# Designing a minibinder against a Streptomyces DUF6193 protein

The target is a DUF6193 family natural product biosynthesis protein from an unclassified Streptomyces.

Target sequence: MAVVAPFLRIWELAEARERGETEAVAVRWRRLREAAARMPDTALHDLVEAAFRQERLRALSPGRSTCRLTFSRRAAPPVRDDLPGAMPVGNGRYRVRFADGRLQELDGAAQAVAVILAALPGDAVPRT

Starting binder sequence: SFREAKELQKESYKETKKGNFGKANRLREEIIEIMADILGMSEKEMEELRIKEYFSKEEFADELIYDVEKEFGLND

Computed backbone of the complex, before any changes:
């Protein structure tokens, strides 16, 4: 049976999905941006905010796994590893991981996001 | 205890900064176990919730701590 923890808002994504994928994606972005803002190290927060400024990336579902900012086409399982993402590696630098597993280090969150954008497949739909 | 979960969270951030991702993830698993006990949930119920809400273990550990801390409104 579904666990009921009436004090928690942790069911927020399942409820948003009932209203549509756009709302589910918005929940994922809000969760990630707020969680990153709470972290003592600002490096991930800088990356998340740089990504959030890009309309094409806002249309994708973001996630955080193994310190990486990840993207998926849907805010739901299964997890797929077919879109580029990035992680902070210290001293203002970021490592982009491509869908084929190739790695590239970049200086600054904006540069990492630019590389992610350039590597998005054509079927990852941009929004204006 | 909740205090123990918060200490493990601090440690997980430190290990992450060092690049010790396996150790950080084991700390997160321990956090999830502690929070399950506090919430009266089984390991299976916690895993089902994590998957249904599309959390990584990293996300889940942090969100559990935040939700409980916010709901009970206490940092003492």
């Amino acid at each position: 049976m579904a666990v009921v923890a009436p004090f928690l808002r942790i069911w927020e994504l399942a409820e948003a999905r009932e209203r549509g994928e756009t709302e589910a994606v918005a929940v994922r972005w809000r969760r990630l941006r707020e969680a990153a803002a709470r972290m003592p190290d600002t490096a991930l927060h800088d990356l998340v905010e740089a990504a959030f400024r890009q309309e094409r990336l806002r249309a994708l579902s973001p996630g955080r796994s193994t310190c990486r900012l990840t993207f998926s086409r849907r805010a739901a399982p299964p997890v797929r590893d077919d879109l580029p993402g990035a992680m902070p590696v210290g001293n203002g630098r970021y490592r982009v991981r491509f869908a084929d597993g190739r790695l590239q280090e970049l200086d600054g969150a904006a540069q990492a996001v630019a590389v992610i954008l350039a590597a998005l497949p054509g079927d990852a739909v941009p929004r204006t | 205890s909740f205090r123990e979960a918060k200490e493990l969270q601090k440690e997980s951030y430190k290990e992450t900064k060092k690049g010790n991702f396996g150790k950080a993830n084991r700390l997160r698993e321990e956090i999830i176990e502690i929070m399950a006990d506090i919430l009266g949930m089984s390991e299976k119920e916690m895993e089902e919730l994590r998957i249904k809400e599309y959390f990584s273990k990293e996300e889940f550990a942090d969100e559990l701590i935040y939700d409980v801390e916010k709901e009970f409104g206490l940092n003492d």

All structures and binding effects described here are computed, and none has been measured in an experiment.

## Helix 3 and the surrounding contacts

What happens when the starting binder takes T16I and E53Y together?

Computed binding goes down sharply. In the starting design, binder T16 in helix 1 rests against target C67. Binder E53 in helix 3 touches target I10, W11 and L13, hydrogen bonds to the backbone of L13 and A14, and forms a salt bridge with R31. The variant cannot be placed reliably on the target, so its contacts are unknown and neither mutation can be blamed alone. The starting design remains the running best.

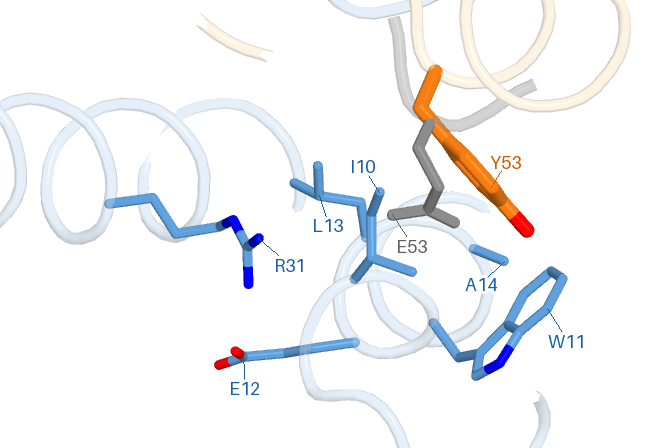
E53Y near target I10, W11, L13, A14 and R31, with the old side chain in gray, the new one in orange and target residues in blue. These views use one predicted model apiece and draw its polar contacts as dashes; only those that persist from model to model count as bonds in the text.

How does E63D, in the binder's helix 4, affect the interaction?

The modelled interaction gets weaker. Binder E63 forms a salt bridge with target R38, whereas aspartate, one carbon shorter, pairs with target R31. The binder also shifts, with its Y13 leaving target M39 and P40 and its T16 leaving target C67. Since the charge is unchanged, side chain reach probably matters here.

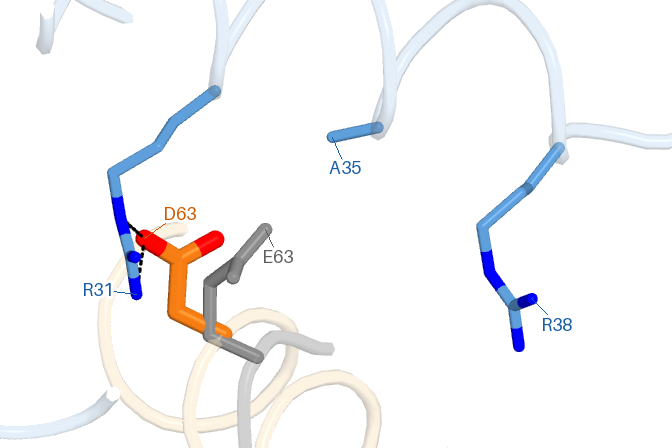
E63D beside target R31, A35 and R38.

What comes of pairing L49N with L64V?

The pair is predicted to be harmful. Binder L49 lies against target I10 and W11, and asparagine keeps only W11, while binder V64 still touches I10 as the leucine did. Binder E53 also loses its salt bridge to target R31. Thinner hydrophobic cover over I10 is a plausible cause, though the mutations are not tested separately.

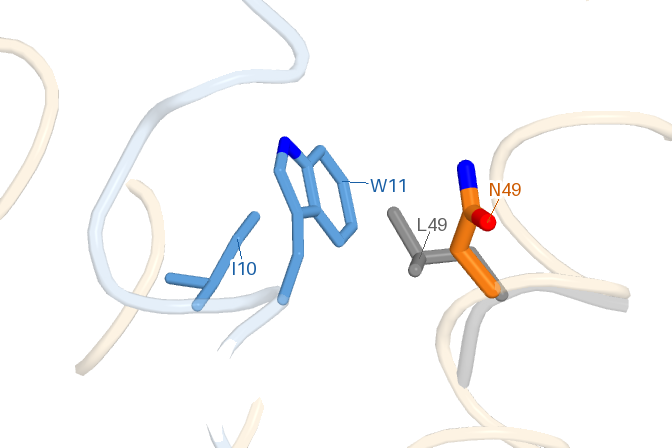
L49N beside target I10 and W11.

How does the binder fare with F55E and E71L?

Computed binding falls. Binder F55, in the loop between helices 3 and 4, leans on target I10 and R31. Glutamate trades these for a salt bridge with target R28 and contact with V79. Binder L71 settles against target F7 and L8, where E71 only grazed F7. Meanwhile binder Y13 and T16 lose target P40 and C67, and the backbone of binder Y54 loses its hydrogen bond to R28. These losses may outweigh the gains, but either mutation could be responsible.

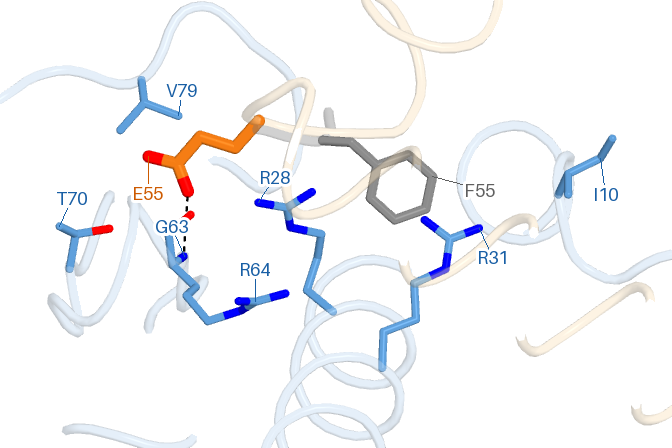
F55E among target I10, R28, R31 and V79.

## Helix 4 and the loop before it

What do E58R and D62S do at the start of helix 4?

They are computed to be strongly unfavorable. Binder E58 and D62 both form salt bridges with target R64, and E58 also hydrogen bonds to the backbone of target T66 and C67. No dependable bound structure emerges for the variant. A likely explanation is that it strips R64 of these acidic partners and puts a positive charge beside it.

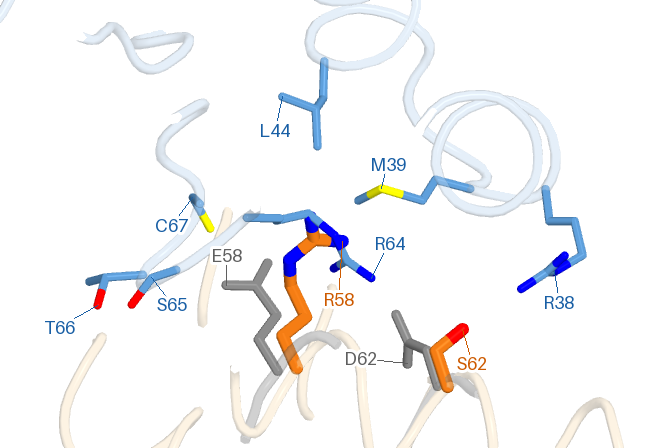
E58R and D62S laid onto the earlier design's pose, near target R64, S65, T66 and C67.

Does Y66H change the prediction?

It is predicted to be harmless, with binding about the same, and the running best does not change. Binder Y66 lies against target R38. Histidine keeps that contact and adds a hydrogen bond to it, and binder D67 gains a hydrogen bond to the backbone of target R9. The added polar contacts may simply offset the smaller ring.

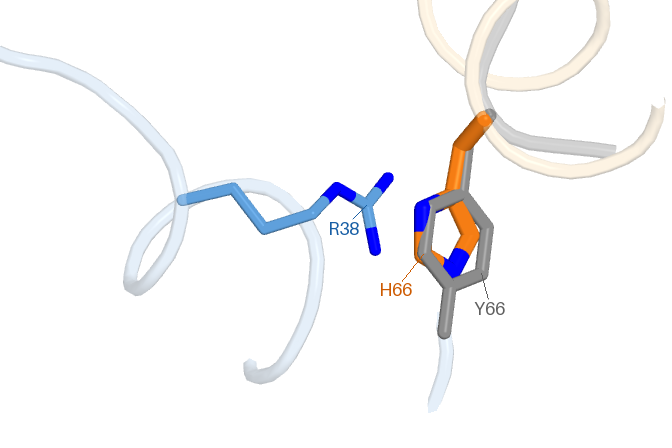
Y66H next to target R38.

And if Y66H is combined with F55V?

Computed binding goes up, and this variant becomes the running best, carrying both mutations forward. Binder H66 again hydrogen bonds to target R38. V55 sits against target G63 and V79, where phenylalanine met I10 and R31. The binder shifts, bringing its M41 to target W11 and its E53 into a salt bridge with target R17, while its T16 leaves target C67 and its L49 leaves I10. Since Y66H alone makes little difference, the gain points to F55V, at least alongside histidine. A small nonpolar side chain may let the loop seat more comfortably.

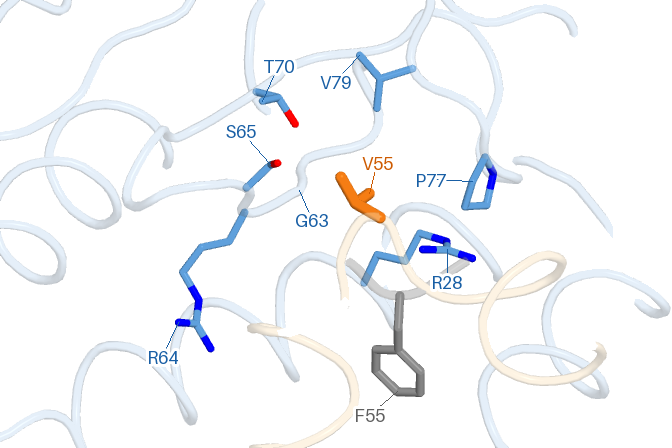
F55V near target R28, G63, R64 and V79.

## The target's N-terminal stretch and its arginines

What is the effect of L39I with E53Q on this new running best?

The modelled interaction weakens. Binder L39 in helix 2 now rests on target I10, but isoleucine only brushes I10 and V4. Binder Q53 stays against target L13 and A14 and hydrogen bonds to the A14 backbone, yet being neutral it cannot keep the salt bridges of E53 with target R17 and R28. Looser packing, lost charge pairing with too little in return, or both could explain the result.

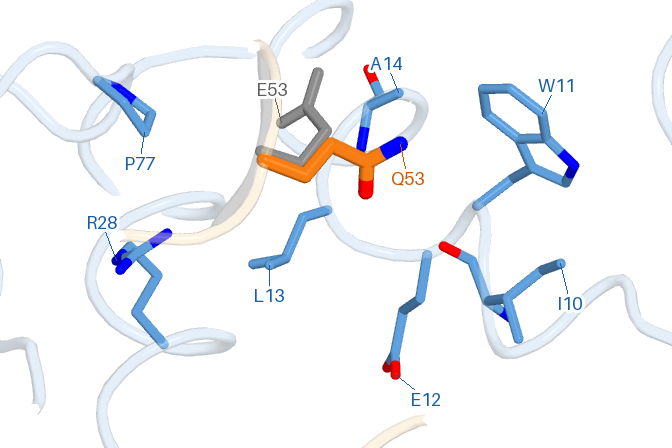
E53Q beside target L13, A14 and R28.

How does D67Y turn out?

It is computed to be unfavorable. Binder D67 touches target R9 and I10 and forms a salt bridge with R31. Tyrosine keeps I10, reaches target P6 and hydrogen bonds to the backbone of P6 and F7, but gives up the R31 pairing. Binder E53 also loses its bridge to target R17. The new contacts apparently do not repay these losses.

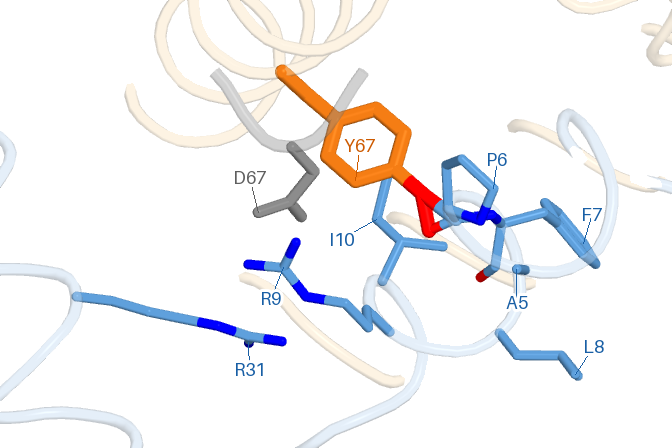
D67Y among target P6, F7, R9, I10 and R31.

What if the binder's histidine becomes an acid, as in H66D?

Computed binding drops. Binder D66 still touches target R38 and replaces the histidine's hydrogen bond with a salt bridge, but binder E63 loses its own bridge to R38. The acids may be competing for the same arginine, so that the new pairing merely displaces an existing one.

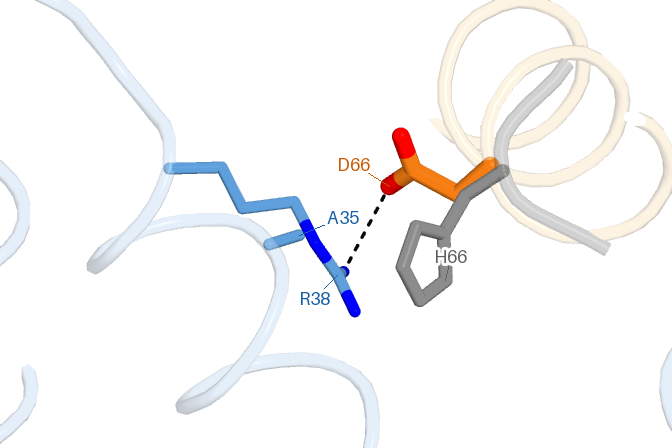
H66D beside target A35 and R38.

What follows from K52E together with V55D?

The modelled interaction gets much weaker. Binder K52 has only glancing contact with the target, whereas E52 touches target W11 and forms a salt bridge with R17. Binder D55 pairs with target R28, abandoning the valine's contacts with G63 and V79. The binder shifts, and its F21 and M41 lose target T66 and W11. Both variants with an acid at position 55 reach R28 and still lose ground, which suggests a nonpolar side chain suits the site, although each carries a second mutation.

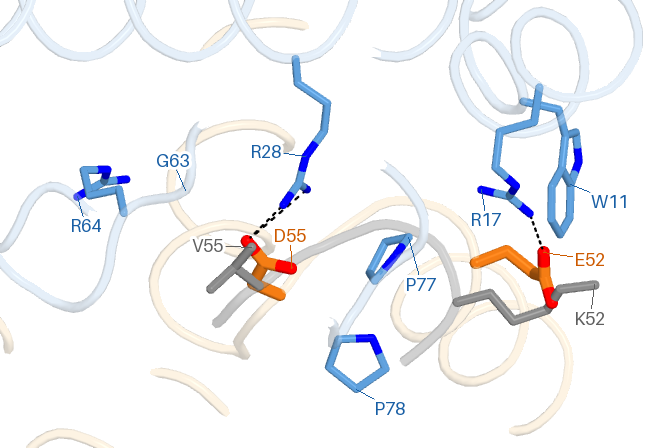
V55D and K52E near target W11, R17, R28 and G63.

Where does E58A leave the design?

The mutation is predicted to be harmful. Alanine lacks the carboxylate with which binder E58 engages target R64 and the backbone of T66 and C67, and it makes only a backbone hydrogen bond to R64. The binder moves, bringing its own R28 close to the like-charged target R64. This supports a role for E58 itself, probably in holding this end of helix 4 in place.

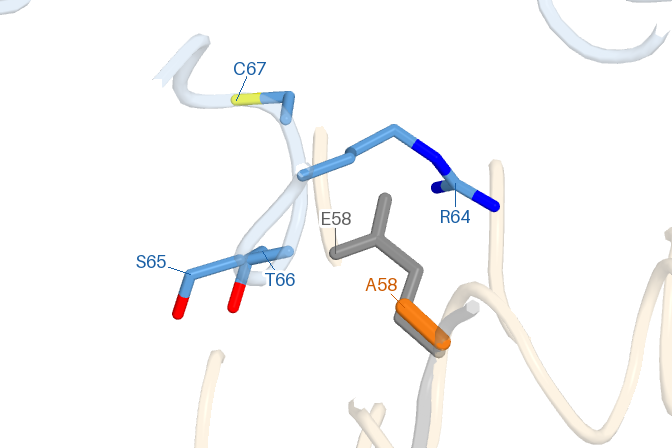
E58A beside target R64, S65, T66 and C67.

What does the charge reversal E71R do?

It lowers computed binding. In the running best, binder E71 lies against target F7 and hydrogen bonds to the backbone of L8. Arginine keeps only the F7 contact, and farther away binder E53 loses its salt bridges with target R17 and R28. Arginine's side chain cannot accept a hydrogen bond as glutamate's does, and its charge may be unwelcome near target R9.

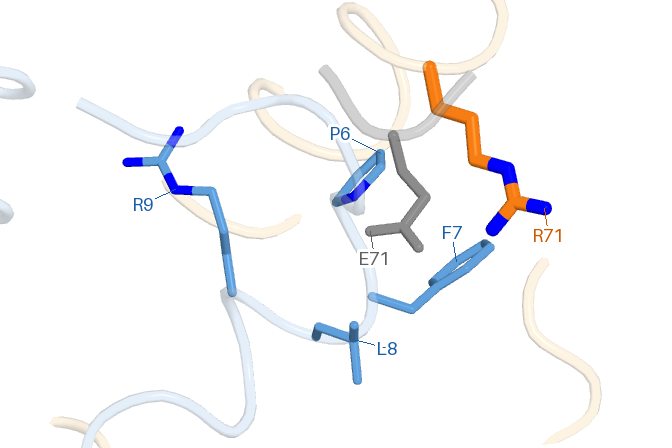
E71R near target P6, F7, L8 and R9.

## Side chains along helices 3 and 4

How does E53Y behave as the only change to the running best?

The modelled interaction gets stronger, and E53Y is carried forward in a new running best. Binder Y53 keeps the glutamate's contacts with target L13 and A14 and its backbone hydrogen bond to R28. It gives up the salt bridges with R17 and R28 but lies against R17, as aromatic rings often do with arginine. Binder E59 now pairs with R28, and the backbone of binder K52 hydrogen bonds to R17, which may make up for the lost charge.

The same mutation is part of the strongly unfavorable first variant. That one also has T16I and lacks F55V and Y66H, so either difference could account for the contrast.

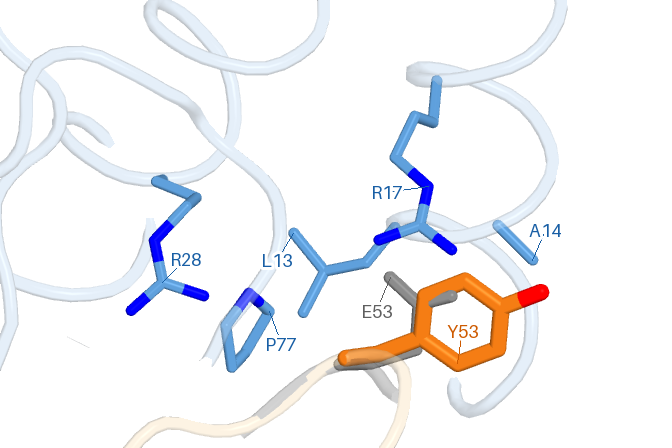
E53Y among target L13, A14, R17 and R28.

What happens with L39I and E63D in combination?

Computed binding goes down steeply. Binder position 39 moves from target I10 to L8. Binder E63 by now bridges target R31 and R38, and aspartate holds only R31. Farther along helix 4, binder D67, K70 and E71 lose their packing against target I10, R9 and L8, respectively. This variant alone cannot show which mutation is responsible.

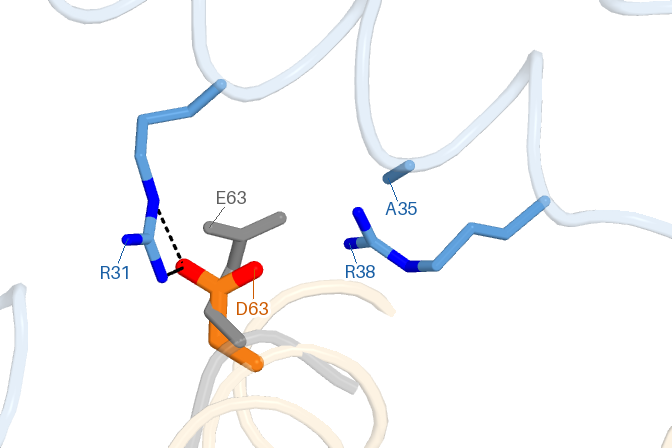
E63D with target R31, A35 and R38.

Does E48D, in helix 3, make a difference?

Computed binding is essentially unchanged, and the running best keeps E48. Neither acid makes lasting contact with the target at this binder position, which is probably why the length matters so little.

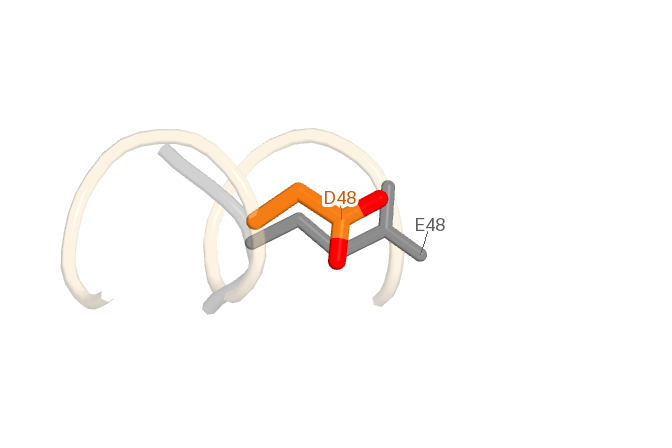
E48D, with no target residue close enough to be drawn.

And what does E63D do when L39 is left in place?

It is predicted to be very harmful. Binder D63 again keeps target R31 and loses R38, and binder D67, K70 and E71 lose the same packing as in the variant with L39I. E63D is therefore sufficient for a large predicted loss. Every variant with this mutation loses the R38 bridge, suggesting that glutamate's extra length helps keep helix 4 seated.

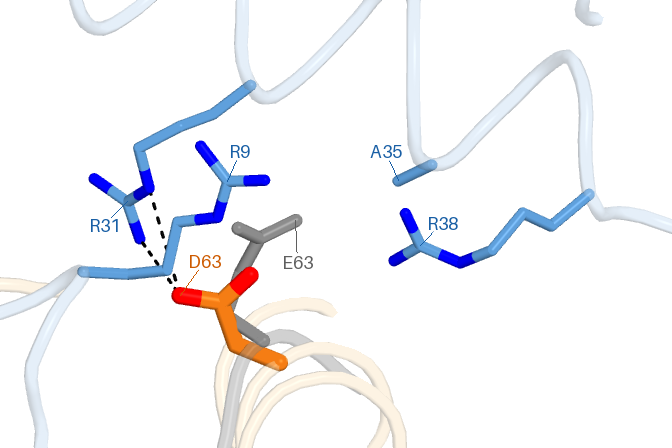
E63D near target R9, R31, A35 and R38.

## The whole interface

The overall best design carries F55V, Y66H and E53Y. Its computed binding is far stronger than that of the starting design, and its interface is predicted with confidence.

Final binder sequence: SFREAKELQKESYKETKKGNFGKANRLREEIIEIMADILGMSEKEMEELRIKYYVSKEEFADELIHDVEKEFGLND

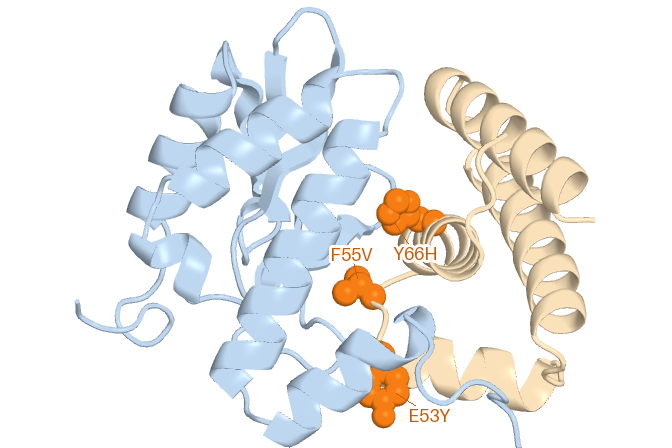
The final complex, with the target in pale blue, the binder in pale orange and the side chains changed by E53Y, F55V and Y66H as orange spheres.

So what does this target want from a binder?

The predictions favor a helix 4 with acids placed to meet the target's arginines. Binder E58 and D62 pair with target R64, E59 with R28, E63 with R31 and R38, and D67 with R9 and R31. Single mutations give the clearest support for glutamate at 58 and 63, aspartate at 67, and glutamate at 71, which meets the backbone of the target's N-terminal stretch. At binder position 66, either histidine or tyrosine suits target R38.

Ahead of that helix, they favor close packing: a tyrosine at binder position 53 against target L13, A14 and R17, in a design that also has the compact valine at 55 against target G63 and V79. Binder L39 and L49 cover target I10 and W11 and seem worth keeping, though they are only tested alongside other mutations.

The predictions argue against shortening binder E63, removing the acid at 58, placing tyrosine at 67 or reversing the charge at 71. They also discourage adding acids just because an arginine is near. Variants with new acids at binder positions 52, 55 or 66 all form salt bridges there, yet each loses other contacts and is computed to bind more weakly.